The starting design is a nanobody that lays its CDR3 loop across the strands and a neighbouring loop of its target, the small ribosomal subunit protein bS6 from Actinomycetota. Nothing here has been tested at the bench: the structures and every change in binding are computed predictions.

Target sequence: MRNYELVVIFDPTLEEEALEKELSKITSLIEKEKCIVSNVDKWGIRRLAYPIKKQESGYYVVIYFEGNKDIISELDRINKINDKILRHLIVKSDES

Starting nanobody: EVQLVESGGGLVQAGGSLRLSCVASGIRLKYYDMAWYRQPPGNERDWVATIKGDSTDYADSVKGRFTVSRDNAKNTLYLQMNSLEPEDTATYYCWDDFLQIWGQGTLVTVSS

Structure prediction before any mutation:
């Protein structure tokens, strides 16, 4: 298992309850696959230098987790089809 | 907190060279598409160069003279600028495209 960061930019119009629901979907999937969520860091609303999906801002969250190749593929798949996510990126967070 | 901090700017004679650095903190820059932009005095910010993984691309005005690279061990993005011209005078900015964040900029002045 390796350390990863999932950087997600959400639709800024989500109410807090809807945002927590979307975050719970992601963290529950990670844990269901026997992986470990280390931290969820909410950066909050930030203005975008250029629009994404017609939004001028986005809600930034970084999810730190330990995972494997299988959970990475599944996270990438589900986040690509989620209309509430403007963009996402999964990167390795520990040593090079 | 994620930060991009540029350095290496200064005054240089036309025909000279400079190397700019952009040190990233809070992210592993190797995983992000990064770019250099520049803002000439009184003008808009213009794209200069992009690095995506090992692939690089350049604005026509700098192609062949500038080289973007990175040192992942130092978490640093570089812009090597050769054969500098007065038209290259600008504040140079480091940019992370995914996070949409800028550095504070470093001033390059090319005198004739």
């Amino acid at each position: 298992m390796r350390n990863y960061e999932l950087v997600v930019i959400f639709d800024p119009t989500l109410e807090e309850e809807a945002l927590e629901k979307e975050l719970s979907k992601i963290t529950s999937l990670i844990e269901k696959e026997k992986c470990i969520v280390s931290n969820v860091d909410k950066w909050g609303i930030r203005r975008l230098a250029y629009p994404i999906k017609k939004q001028e801002s986005g809600y930034y969250v970084v999810i730190y987790f330990e995972g494997n190749k299988d959970i990475i593929s599944e996270l990438d798949r589900i986040n690509k089809i989620n209309d509430k996510i403007l963009r996402h990126l999964i990167v390795k967070s520990d040593e090079s | 907190e994620v930060q991009l901090v540029e350095s290496g700017g200064g005054l240089v004679q036309a025909g000279g060279s400079l190397r700019l650095s952009c040190v990233a903190s809070g992210i592993r820059l190797k995983y992000y598409d990064m770019a250099w932009y520049r803002q000439p005095p009184g003008n808009e910010r213009d794209w200069v160069a992009t690095i995506k993984g090992d692939s690089t691309d350049y604005a026509d005005s700098v192609k062949g003279r500038f080289t973007v690279s990175r040192d992942n061990a130092k978490n640093t993005l570089y812009l090597q600028m050769n054969s500098l011209e007065p038209e290259d005078t600008a504040t140079y900015y480091c940019w992370d495209d995914f996070l949409q964040i800028w550095g504070q900029g470093t001033l390059v002045t090319v005198s004739s």

Residues are numbered straight along each chain, not by an antibody scheme. In the binder's CDR3, W95, D97 and Q100 meet the target's loop around Y50, while F98 and L99 lie on its strands. R28, Y31 and Y32 of CDR1 reach toward the target's C-terminal end, and framework residue V2 rests on the target's W43. Each trial makes its swaps in the best binder so far, called the template.

## Trial 1: positions 97 and 99

The binder's D97 hydrogen-bonds to the target's Y50 and R87, and its L99 lies against the target's W43 and Y60. What follows from swapping D to E at position 97 and L to F at position 99?

Predicted binding falls sharply, and the template stays. The variant cannot be placed reliably. A longer acid or a bulkier ring could each upset the fit, and this trial cannot separate them.

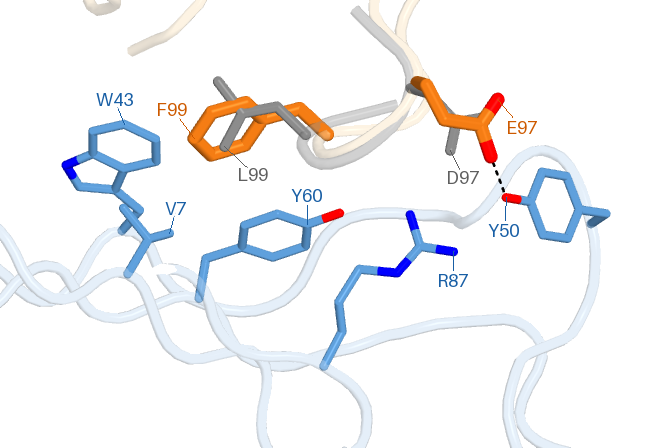
D to E at 97 and L to F at 99 near the target's W43, Y50, Y60 and R87, with old side chains gray, new ones orange and target residues blue. Dashes in these pictures mark polar contacts in a single prediction; the discussion ignores those that don't recur across predictions.

## Trial 2: position 31

The binder's Y31 rests on the target's V91 and K92. What is the net effect of Y to F at position 31?

A net loss in binding is predicted, so the swap is dropped. No dependable pose emerges. Perhaps a ring this large sits less comfortably here without its polar hydroxyl.

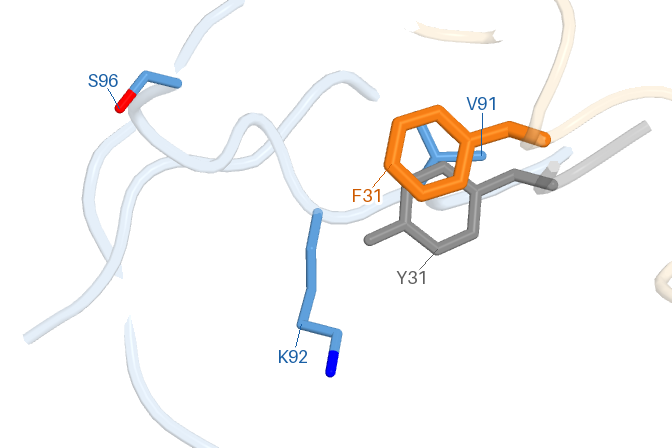
Y to F at 31 beside the target's V91 and K92.

## Trial 3: positions 98 and 99

The binder's F98 nestles among the target's V7, R87, H88 and L89, next to the binder's L99. Do F to W at position 98 and L to T at position 99 improve recognition?

No, predicted recognition worsens greatly, and the pose becomes uncertain. Tryptophan may be too large for its place, or threonine too short and polar to cover the target's W43 and Y60.

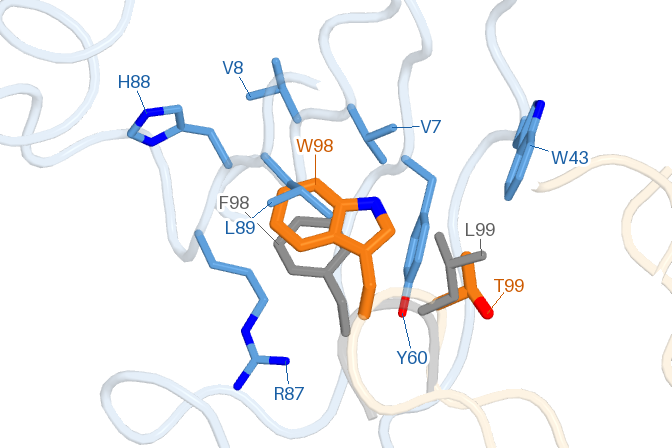
F to W at 98 and L to T at 99, overlaid on the earlier pose, near the target's V7, W43, Y60 and L89.

## Trial 4: positions 98 and 99

Suppose the same two residues, which cover the target's strands, change from F to I at position 98 and L to V at position 99. Would a colleague be right to expect poorer binding?

Yes, modelled binding is far weaker, with no trustworthy pose. Both replacements are hydrophobic but smaller and branched near the backbone, which suggests that shape matters as well as greasiness.

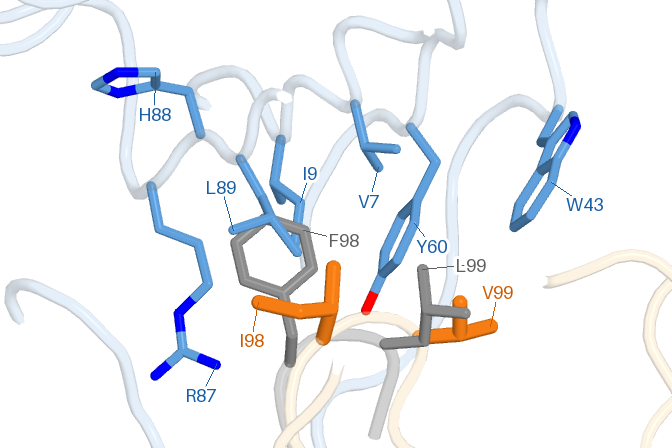
F to I at 98 and L to V at 99, overlaid on the earlier pose, near the target's V7, W43, Y60 and L89.

## Trial 5: positions 28 and 100

The binder's R28 touches the target's S96. Its Q100 lies along the target's L48, A49 and Y50, hydrogen-bonding to the backbone of the last two. What should we expect from R to H at position 28 and Q to M at position 100?

The pair is expected to diminish binding severely and is discarded. The binder finds no settled position. Methionine lacks glutamine's hydrogen-bonding amide, a plausible cause, though the histidine may contribute.

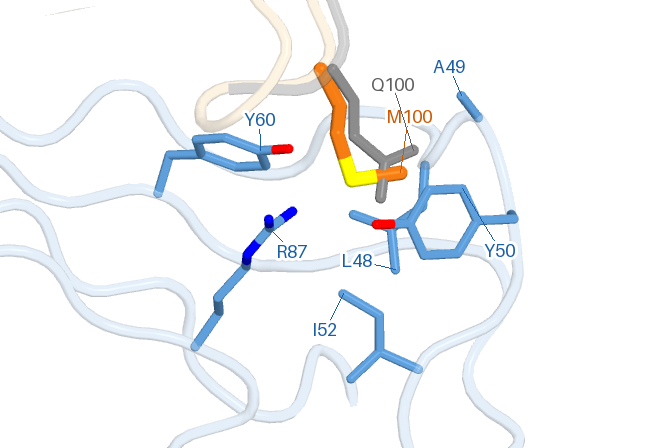
Q to M at 100 beside the target's L48, A49 and Y50.

## Trial 6: position 32

The binder's Y32 leans on the target's L89. How would you sum up the consequence of Y to F at position 32?

Predicted binding is reduced, and tyrosine stays. The placement is unreliable, and the original contact does not explain why losing the hydroxyl should matter.

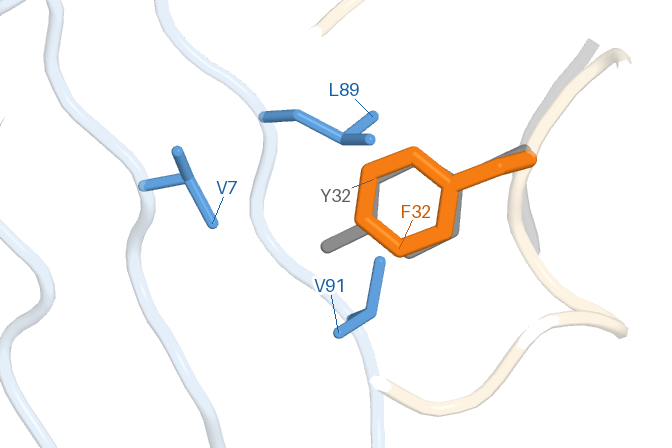
Y to F at 32 near the target's V7, L89 and V91.

## Trial 7: positions 97 and 98

The binder's D97 bonds to the target's Y50, and both it and F98 make backbone hydrogen bonds with the target's R87. Where do D to Q at position 97 and F to Q at position 98 leave binding on balance?

The prediction is a large net loss, without a credible pose. One swap removes a charge and the other puts a polar amide by the target's hydrophobic V7 and L89; either could be costly.

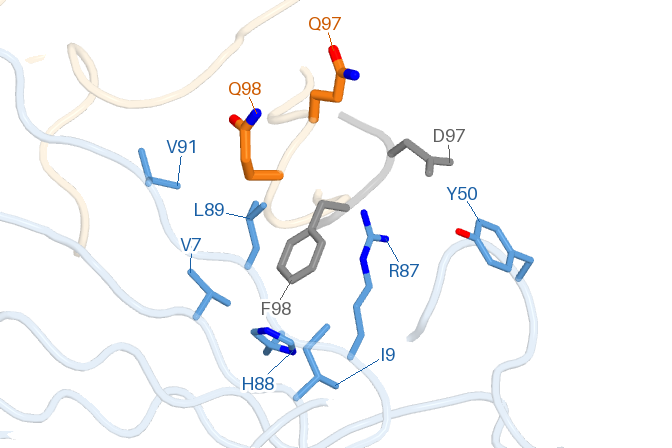
D to Q at 97 and F to Q at 98 near the target's V7, Y50, R87 and L89.

## Trial 8: positions 53 and 97

The binder's G53, in CDR2, has no lasting contact with the target, while its D97 holds the target's Y50 and R87. Is the target recognised better after G to R at position 53 and D to E at position 97?

Yes, predicted recognition improves, and this variant becomes the template. E97 keeps both hydrogen bonds and also packs against the target's Y50, and F98 now reaches the target's I9. R53 makes no consistent contact. Glutamate's extra length may give a snugger fit, though neither swap is tested alone. In hindsight, the phenylalanine at 99 looks the likelier culprit in trial 1.

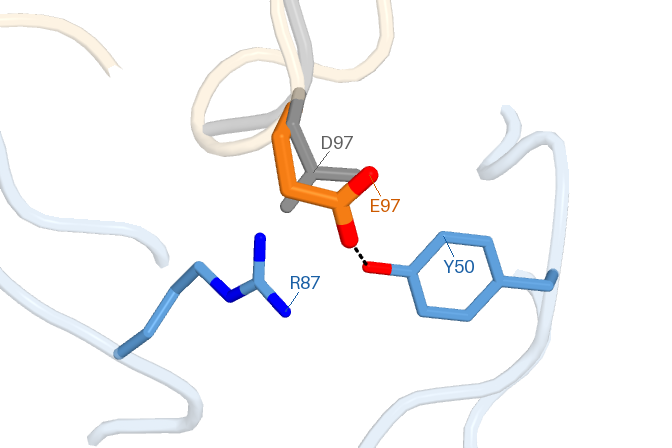
D to E at 97 beside the target's Y50 and R87.

## Trial 9: position 31

Swapping Y to G at position 31 removes the ring that lies on the target's V91 and K92. Is it true that this variant binds more poorly?

No, it is predicted to bind more strongly, and it takes over as the template. G31 only grazes the target's L89 and V91, but the binder's I27 gains contact with the target's W43. Since phenylalanine did not help, the benefit may come from shedding bulk or adding flexibility, letting CDR1 settle differently.

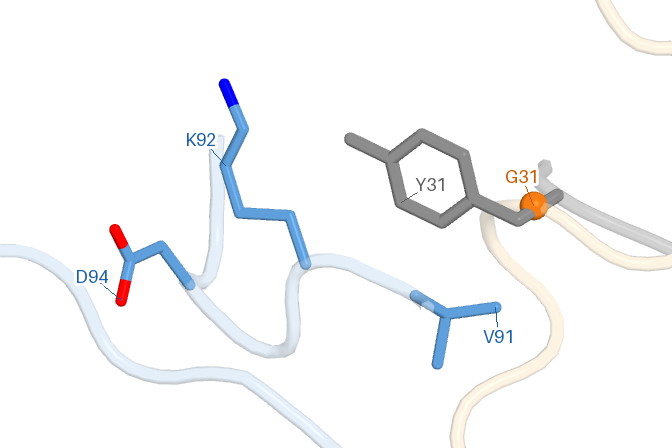
Y to G at 31 near the target's V91 and K92.

## Trial 10: positions 28 and 57

The binder's R28 now just brushes the target's E5 and S93, and its D57 in CDR2 has no regular partner on the target. In brief, what do R to P at position 28 and D to K at position 57 do?

They are expected to diminish binding, so neither is kept. P28 packs against the target's E5, while K57 forms no lasting contact. These contacts do not account for the loss.

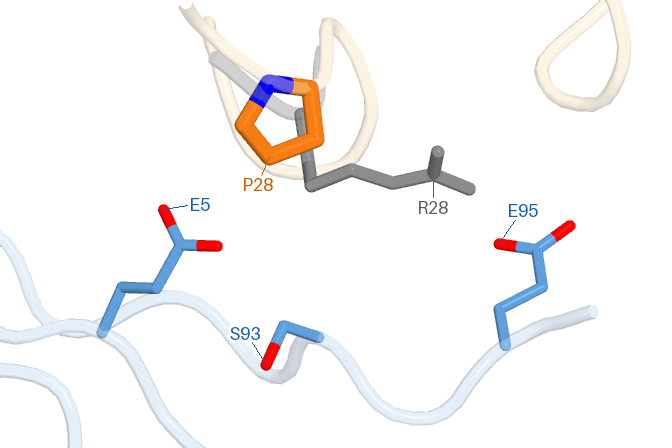
R to P at 28 near the target's E5 and S93.

## Trial 11: positions 28 and 55

The binder's S55 also lacks a steady target contact, and its R28 still skims the target's E5 and S93. What comes of pairing R to P at position 28 with S to K at position 55?

Predicted binding is essentially unaltered, and the template stands. P28 again meets the target's E5, and K55 engages nothing consistently. The proline is common to this trial and the previous one, so the lysine at 57 may explain that earlier loss.

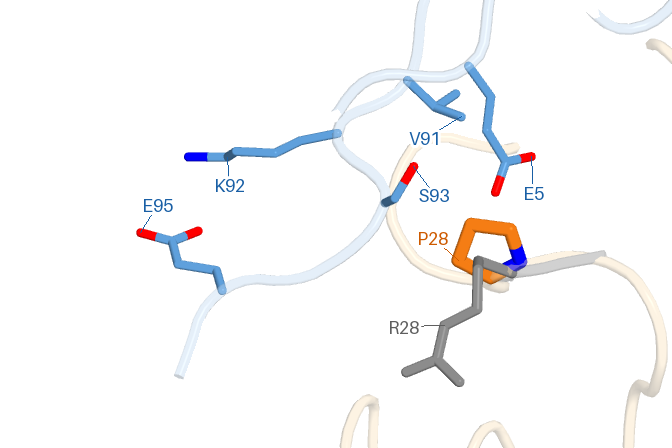
R to P at 28 near the target's E5, V91 and S93.

## Trial 12: positions 98 and 99

The binder's F98 spans the target's V7, I9 and R87 to L89, and its L99 covers the target's W43 and Y60. What is the net result of F to L at position 98 and L to M at position 99?

A heavy net loss in binding is computed, and the pose is in doubt. Even these mild swaps give up a flat ring and a compact branched side chain, either of which may be needed for a close fit.

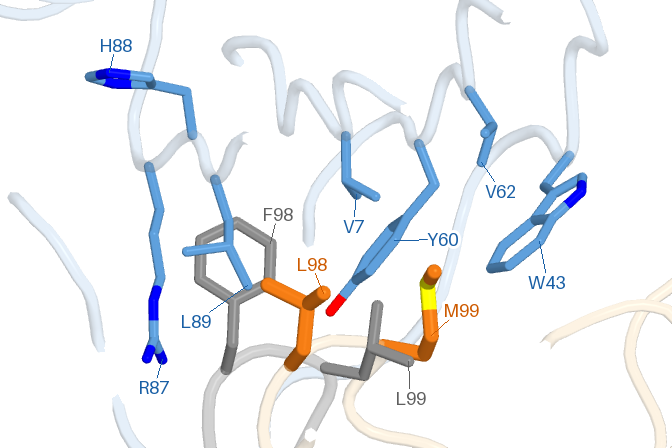
F to L at 98 and L to M at 99 near the target's V7, W43, Y60 and L89.

## Trial 13: positions 28 and 30

The binder's R28 lightly touches the target's E5 and S93, and its K30 sits near the target's K92, also positively charged. Do R to P at position 28 and K to E at position 30 confer better recognition?

Yes, modelled recognition improves, making this the new template. P28 lies against the target's E5 and V91, E30 has no persistent contact, and I27 leaves the target's W43. Proline brought no gain with its earlier partners, so relief of charge repulsion is a likely contributor, although the swap at 30 is never tried alone.

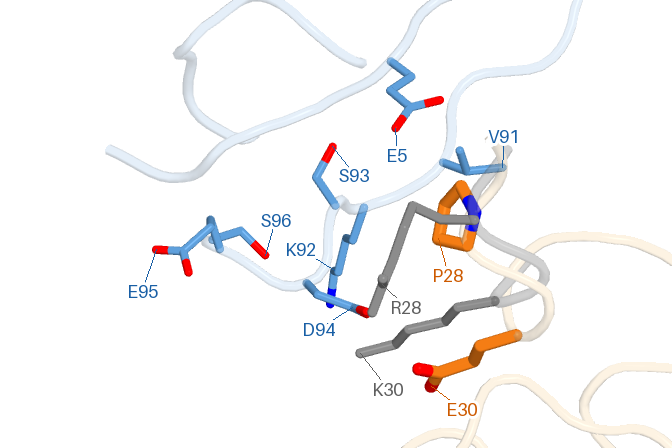
R to P at 28 and K to E at 30 near the target's E5, V91 and K92.

## Trial 14: positions 28 and 97

The binder's P28 sits on the target's E5 and V91, and its E97 bonds to the target's Y50 and R87. Would P to E at position 28 and E to H at position 97 weaken binding?

Yes, predicted binding is much poorer, and no convincing pose remains. An acid at 28 could repel the target's E5, and histidine may not reproduce glutamate's hold on the target's Y50.

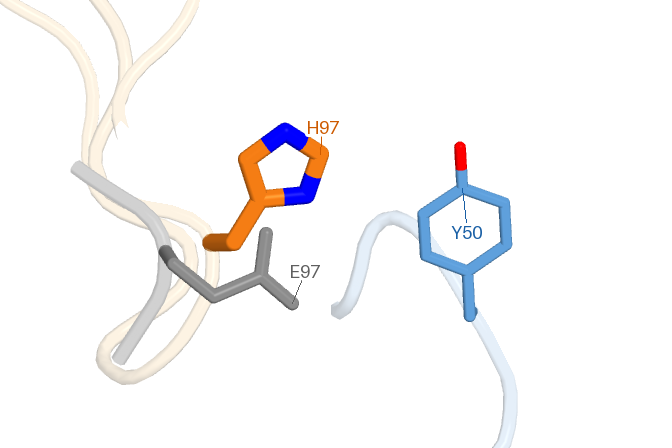
E to H at 97 beside the target's Y50.

## Trial 15: positions 53 and 98

The binder's R53 has no stable target contact, whereas its F98 lies among the target's V7, I9, R87, H88 and L89. What is the outlook for R to S at position 53 and F to I at position 98?

Binding is expected to drop steeply, with the placement unresolved. Losing the ring is the more obvious explanation, as in trial 4, but an indirect role for R53 cannot be excluded.

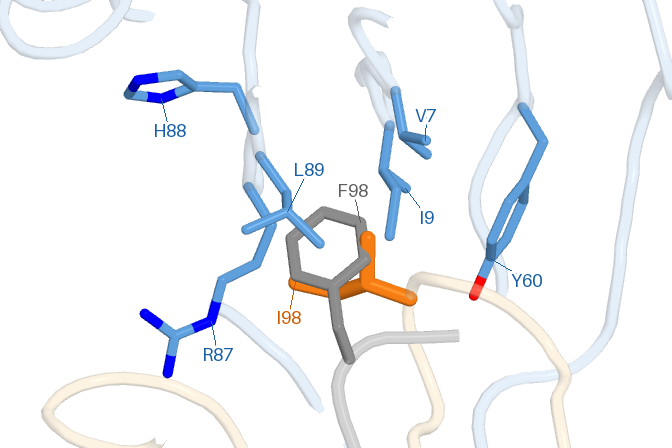
F to I at 98 among the target's V7, I9, R87, H88 and L89.

## Trial 16: position 31

The binder's G31 makes only glancing contact with the target's L89 and V91. What does G to V at position 31 mean for binding?

Predicted binding is greatly reduced, so glycine stays. V31 packs on the target's V91 and I27 returns to the target's W43, but P28 loses the target's E5 and V91, and Y32 loses V91 too. Valine seems to buy its own contact by displacing its neighbours.

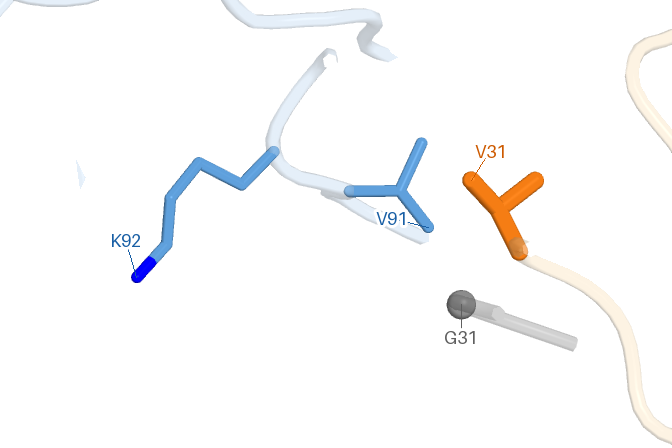
G to V at 31 near the target's V91 and K92.

## What this target wants

The best design comes from trial 13 and carries P28, E30, G31, R53 and E97. Its predicted binding is far better than the starting design's, and its interface is modelled with confidence.

Final nanobody: EVQLVESGGGLVQAGGSLRLSCVASGIPLEGYDMAWYRQPPGNERDWVATIKRDSTDYADSVKGRFTVSRDNAKNTLYLQMNSLEPEDTATYYCWDEFLQIWGQGTLVTVSS

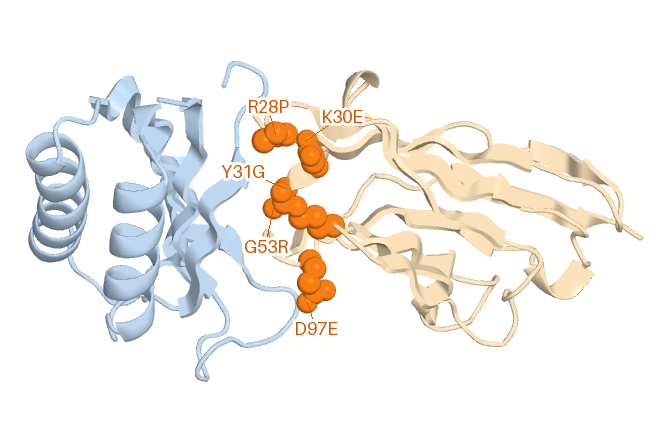
The final complex, with the target pale blue, the binder pale orange and side chains that differ from the start as orange spheres.

The predictions favor a CDR3 built around positions 97 to 100. They point to glutamate at 97 for the target's Y50, phenylalanine at 98 for the patch around the target's V7, I9 and L89, leucine at 99 for the target's W43 and Y60, and glutamine at 100 to bond with the target's loop backbone. Every variant that alters 98, 99 or 100 fares far worse, though each carries a second swap.

In CDR1, the predictions favor glycine at 31, which appears to leave room for proline at 28 and tyrosine at 32 to meet the target's V91. At 30 they favor glutamate over a lysine facing the target's K92. Arginine at 53 is retained without a demonstrated role. They argue against a bulky or branched side chain at 31, removing the hydroxyl at 32, and reshaping the hydrophobic pair at 98 and 99.